Minibinder variants against the VWFA domain of human calcium-activated chloride channel regulator 2

Target sequence: VVCLVLDVSSKMAEADRLLQLQQAAEFYLMQIVEIHTFVGIASFDSKGEIRAQLHQINSNDDRKLLVSYLPTTVSAKTDISICSGLKKGFEVVEKLNGKAYGSVMILVTSGDDKLLGNCLPTVLSSGSTIHSIALGSSAAPNLEELSRLTGGLKFFVPDISNSNSMIDAFSRI

Starting binder sequence: MFTSSEISNILFKLALVAIADASAHAGSEEERKERKERYKRLMEDLEKEYEEKKKEKEEEEKQ

The site on this VWFA domain is largely hydrophobic. The target's helices contribute Ala24, Phe27, Tyr28 and Ile32, and its strands contribute Ile106, Ile133, Phe155 and Val157, while Gln20, Glu34 and His131 offer polar partners. The 63-residue binder meets this surface with two helices.

All structures here are generated by a model, and all effects on binding are predicted from them, not measured. Each variant is made from the best design so far, called the template, and compared with it.

1. Problem: Is the A18E variant predicted to be a stronger binder? Solution: Yes, slightly stronger. Ala18, in the binder's first helix, rests against target Phe155, and Glu18 keeps that contact. Glutamate can lay its methylene groups against a ring while leaving its charge exposed, but no new partner appears to explain the gain. This variant becomes the template.

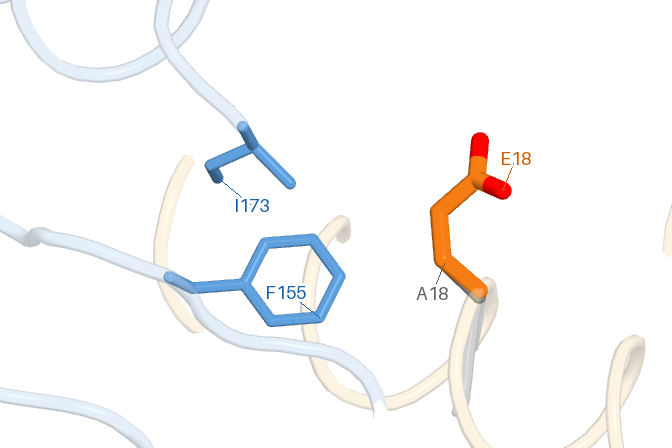
A18E beside target Phe155 and Ile173, with the old side chain in gray, the new one in orange and target residues in blue. Each close-up shows one of several predicted models, with close polar atoms joined by dashes; the text goes by what most predictions agree on, which may be fewer bonds.

2. Problem: In predicted binding, is N9Y an improvement or a regression over the template? Solution: A regression. Asn9, in the binder's first helix, hydrogen-bonds to both the side chain and backbone of target Gln20. Tyr9 instead lies against target Gln23 and Ala24, and the backbone of binder Ser5 also loses its bond to Gln20. The rigid aromatic ring may fit too awkwardly to make up for those bonds. The template keeps Asn9.

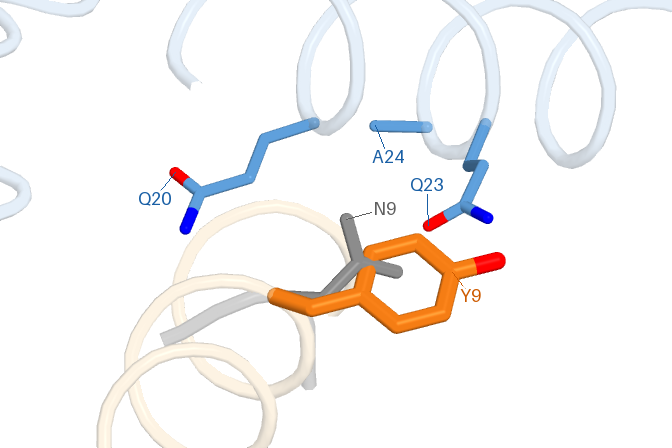
N9Y beside target Gln20, Gln23 and Ala24.

3. Problem: Is the variant with N9Y, K13M, V17F and I19N expected to be a poorer binder than the template? Solution: Yes, far poorer. All four mutations fall in the binder's first helix. In the template, Asn9 bonds to target Gln20, Lys13 meets target Ala24 and Phe27, Val17 touches target Ile32, and Ile19 nestles among target Ile106, His131, Ile133 and Phe155. The variant cannot be placed reliably, so its contacts are unknown. Added bulk and a polar amide in a hydrophobic patch are plausible liabilities, though only N9Y has been tried alone. None is kept.

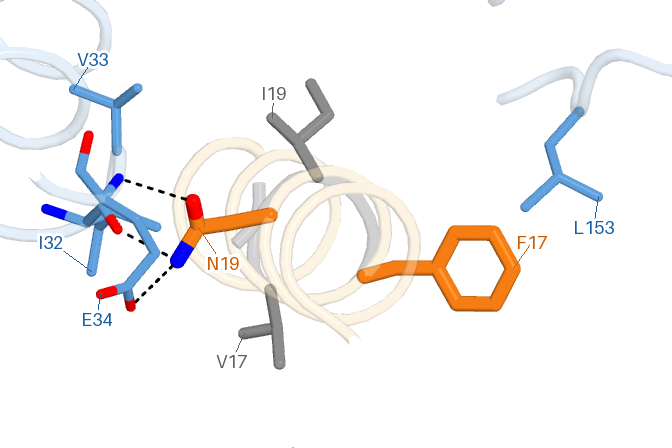
I19N and V17F near target Ile32, Val33, Glu34 and Leu153, with the old binder overlaid on the new pose.

4. Problem: Is R38I computed to bind more strongly? Solution: No, about as well. From the binder's second helix, Arg38 forms a salt bridge with target Glu34 and hydrogen-bonds to the backbone of target Gln31 and Ile32. Ile38 trades these for nonpolar contact with target Phe27 and Ile32, and the binder shifts on the site. The new packing may offset the lost polar links. Arg38 stays.

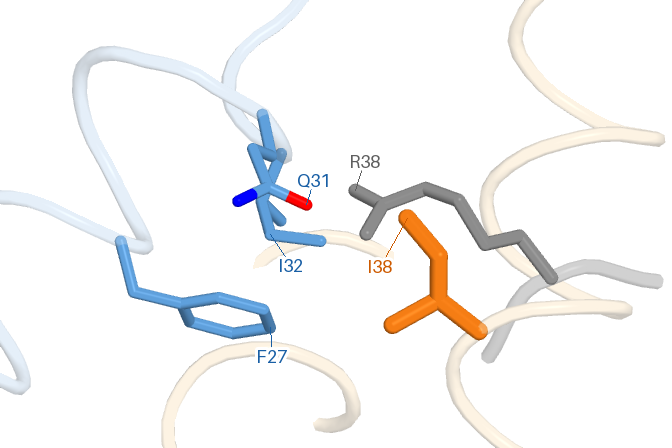
R38I near target Phe27, Gln31 and Ile32, with the old binder overlaid on the new pose.

5. Problem: Is Y39H an improvement or a regression in modelled binding? Solution: Neither; it performs on par. Tyr39, in the binder's second helix, presses against target Ile32 and Glu34 and hydrogen-bonds to the latter. The smaller His39 retains just the hydrogen bond, which suggests that another donor can serve here without tyrosine's packing. The template is unchanged.

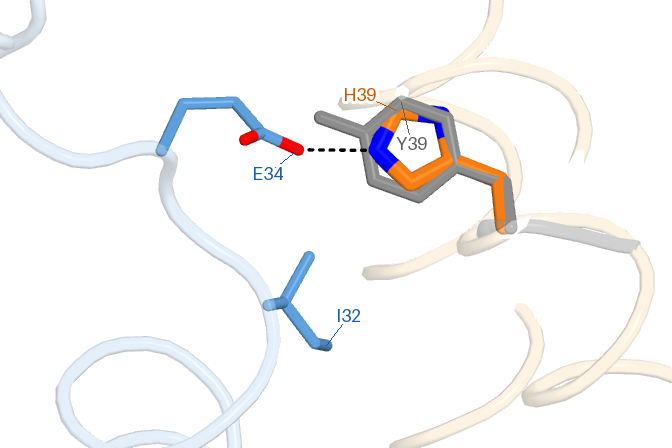
Y39H beside target Ile32 and Glu34.

6. Problem: Is N9Q predicted to be a poorer binder than the template? Solution: No, an equivalent one. Like Asn9, binder Gln9 hydrogen-bonds to target Gln20. Its extra methylene also brings it against target Gln23 and Ala24, with a bond to the Ala24 backbone. Meanwhile binder Leu11 and Leu14 lose touch with target Phe170, so gains and losses may cancel. The mutation is not carried forward.

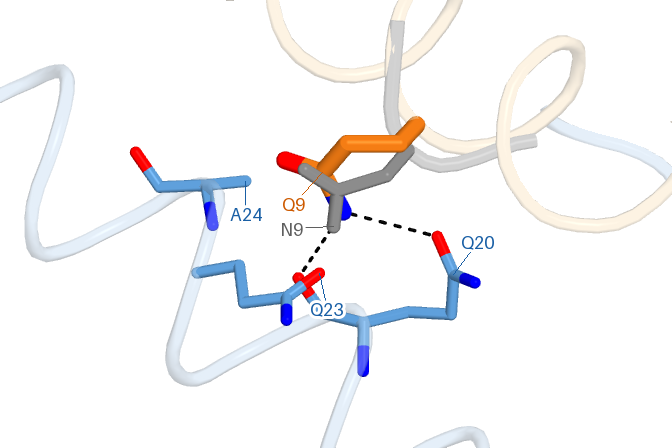
N9Q beside target Gln20, Gln23 and Ala24.

7. Problem: Is the variant with S8G, N9Q, L11M and E18L expected to be a stronger binder? Solution: No, it is expected to bind about as well. Along the binder's first helix, Gly8 lacks the hydrogen bond that Ser8 makes to the backbone of target Pro158, and Gln9 touches target Gln20 and Gln23 without Asn9's bonds. Met11 reaches target Val157, Pro158 and Phe170, whereas Leu11 meets target Met166 and Phe170. Leu18, like Glu18, rests on target Phe155. Packing may compensate for the missing bonds, but the separate effects cannot be resolved. The template stands.

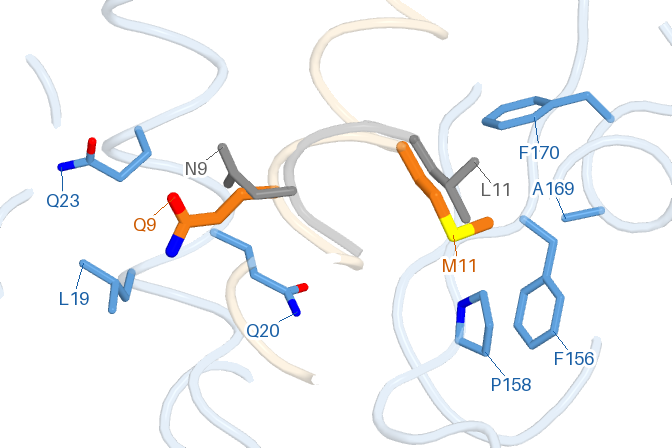
L11M and N9Q among target residues including Gln20, Gln23, Pro158 and Phe170.

8. Problem: In computed binding, is I19A an improvement or a regression? Solution: Neither; it is level with the template. Binder Ile19 contacts Ile106, His131, Ile133 and Phe155 on the target's strands, while Ala19 reaches only His131. Removing so much hydrophobic contact would ordinarily be costly. New contacts elsewhere, such as binder Ser23 against target Val104, may help, but they do not clearly explain the tolerance. Ile19 is retained.

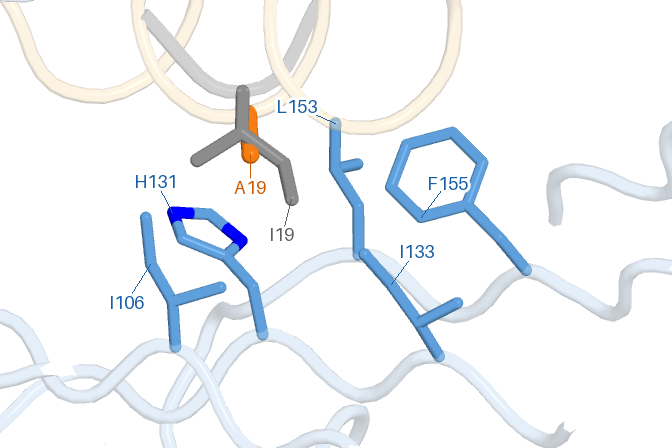
I19A among target Ile106, His131, Ile133, Leu153 and Phe155.

9. Problem: Is K13W modelled as a poorer binder than the template? Solution: Yes, a far poorer one. Lys13, in the binder's first helix, lies against target Ala24 and Phe27, presumably through its slender, flexible hydrocarbon stem. No trustworthy bound arrangement emerges for Trp13. A reasonable inference is that the broad indole ring has no room against this target helix. Lys13 stays.

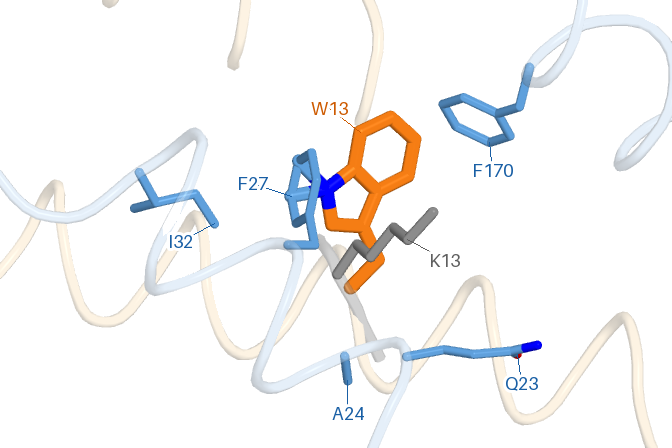
K13W with target Gln23, Ala24, Phe27, Ile32 and Phe170.

10. Problem: Is S4Q predicted to be a stronger binder? Solution: Yes, by a slight margin. Near the start of the binder's first helix, Ser4 and Gln4 both touch Ile160 in a target loop. Farther away, binder Tyr39 gains a hydrogen bond to the backbone of target Ile32. Glutamine generally suits a helix better than serine does, but the local contacts do not account for the gain. The template now carries S4Q and A18E.

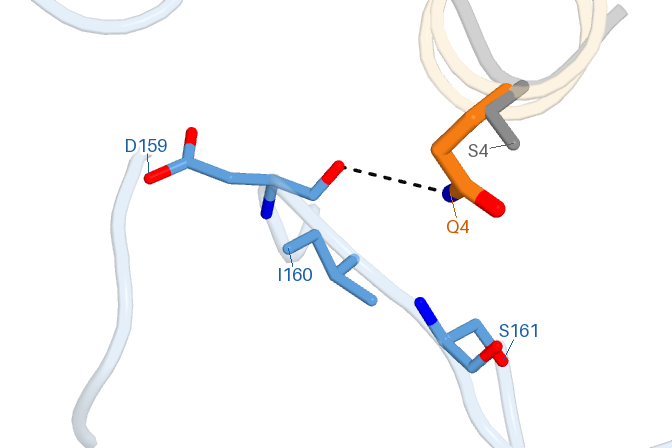
S4Q beside target Asp159, Ile160 and Ser161.

11. Problem: Are S8L, L11M, A15M and Y39V together an improvement or a regression in expected binding? Solution: A large regression. In the template, binder Ser8 bonds to the backbone of target Pro158, and Leu11 only grazes the target nearby. Binder Ala15 sits against target Ile133 and Phe155, and binder Tyr39 bonds to target Ile32 and Glu34. The variant's placement is too uncertain to show new contacts. Leucine and valine side chains cannot hydrogen-bond, and Met15 may crowd the strands, but no single mutation can be blamed. All four are dropped.

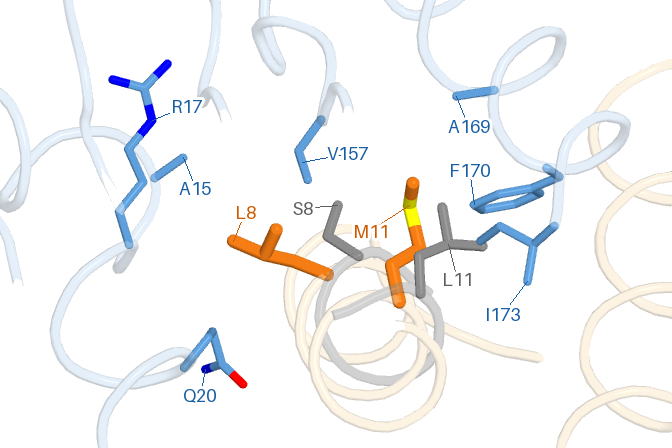
L11M and S8L with target residues including Gln20, Val157, Phe170 and Ile173.

12. Problem: Is K54R computed to be a poorer binder than the template? Solution: No, an equivalent binder. Lys54, in the binder's second helix, hydrogen-bonds to the backbone of target Ser163. Arg54 bonds to the backbone of neighboring Asn164 and leans on that residue. One long, positively charged donor appears to stand in for another along this target loop. The template keeps Lys54.

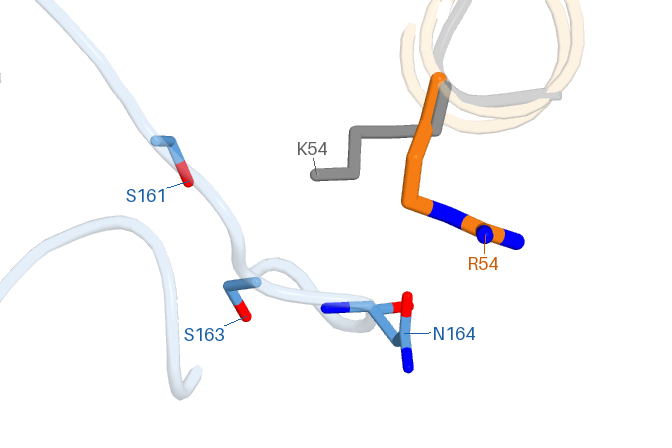
K54R beside target Ser161, Ser163 and Asn164.

13. Problem: Is the variant with V17Y, S23N, Y39H and E58T predicted to be a stronger binder? Solution: No, a much weaker one. In the template, binder Val17 contacts target Ile32, and Ser23, in the binder's loop, skims target Val104 and His131. In the binder's second helix, Tyr39 bonds to target Ile32 and Glu34, while Glu58 has no consistent partner. The variant yields no dependable complex. Since Y39H alone is neutral, the cause probably lies in the other mutations or the combination; crowding by Tyr17 is one untested possibility. The template is unchanged.

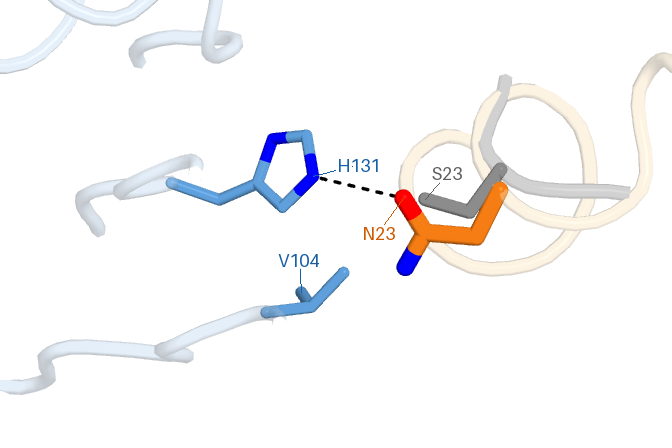
S23N with target Val104 and His131.

14. Problem: In modelled binding, is the variant with Q4S, N9L, K54R and K57L an improvement or a regression? Solution: A large improvement. Binder Leu9 exchanges Asn9's hydrogen bonds for packing across target Gln20, Gln23 and Ala24, and the restored Ser4 still touches target Ile160. Binder Lys54 and Lys57 bond to the target backbone at Ser163 and Ser161, respectively; their replacements do little, with Arg54 finding no stable partner and Leu57 just brushing target Ile160 and Asn162. Binder Met1 now meets target Leu19 and Gln20, and binder Ser5 bonds to target Asp16. Leucine may fit the target helix where tyrosine is too bulky, but N9L is not tested alone, so the credit belongs to the set. This variant becomes the template.

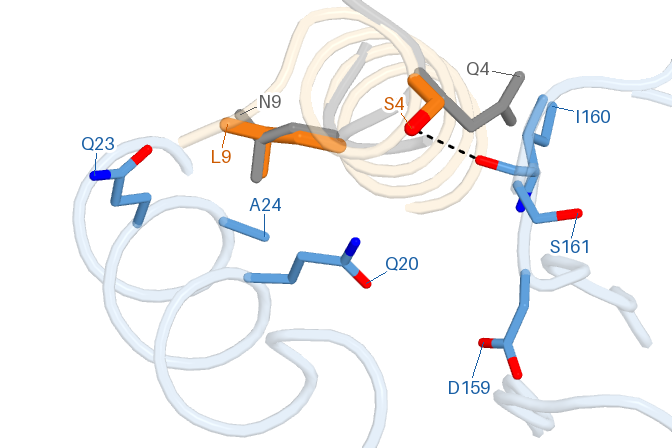
N9L and Q4S beside target Gln20, Gln23, Ala24, Asp159, Ile160 and Ser161.

15. Problem: Is S23E expected to be a poorer binder than the template? Solution: No, a comparable one. Where Ser23 in the binder's loop hardly reaches target Val104 and His131, the longer Glu23 lies against both and hydrogen-bonds to the histidine. Binder Tyr39, however, loses its hold on target Ile32. That loss, or the cost of drawing a carboxylate out of water, may cancel the benefit. Ser23 stays.

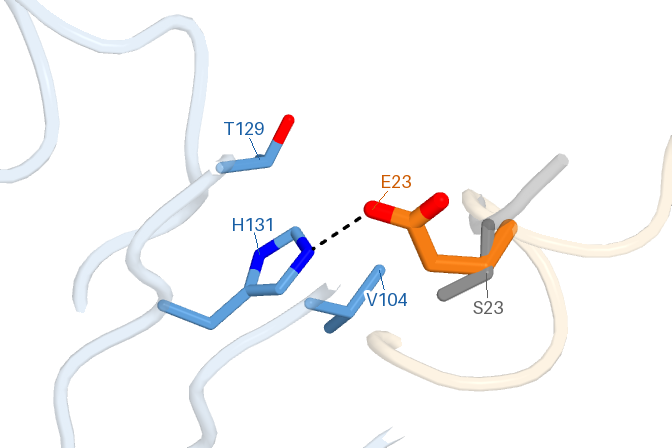
S23E beside target Val104, Thr129 and His131.

The best design overall is variant 14, which differs from the start by N9L, A18E, K54R and K57L. It is predicted to bind far better than the starting design, and its interface is modelled with confidence.

Best binder sequence: MFTSSEISLILFKLALVEIADASAHAGSEEERKERKERYKRLMEDLEKEYEEKRKELEEEEKQ

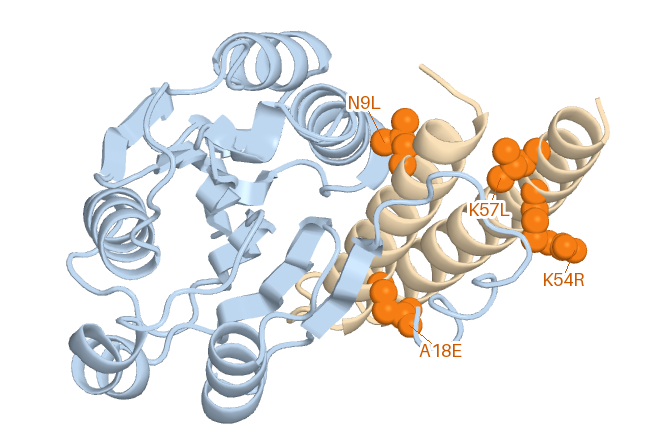
The whole final complex, with the target in pale blue, the binder in pale orange and the side chains that differ from the start as orange spheres.

For this target, the predictions favor a first helix with a closely fitted, mostly nonpolar face. Binder Phe12 sits among target Leu21, Ala24, Val108, Ile133, Leu135 and Val157, and binder Leu16 spans target Ala24, Tyr28 and Ile133. Both look central, although neither is varied. Around them, the favored binder has an aliphatic Leu9, a slender Lys13 and compact Ala15 and Val17. Glutamate is slightly preferred to alanine at binder position 18, and position 19 accepts isoleucine or alanine.

The favored design also has polar links: binder Ser8 to the backbone of target Pro158, and binder Arg38 and Tyr39 to target Ile32 and Glu34. These allow some latitude, since Ile38 or His39 leaves predicted binding about level, and an added hydrogen bond need not improve it.

The predictions chiefly disfavor large aromatic residues facing the target helix around Ala24, namely tyrosine at binder position 9 and especially tryptophan at 13. Greater bulk at binder positions 8, 15 and 17, or asparagine at 19, also calls for caution, though that evidence comes only from combined mutations.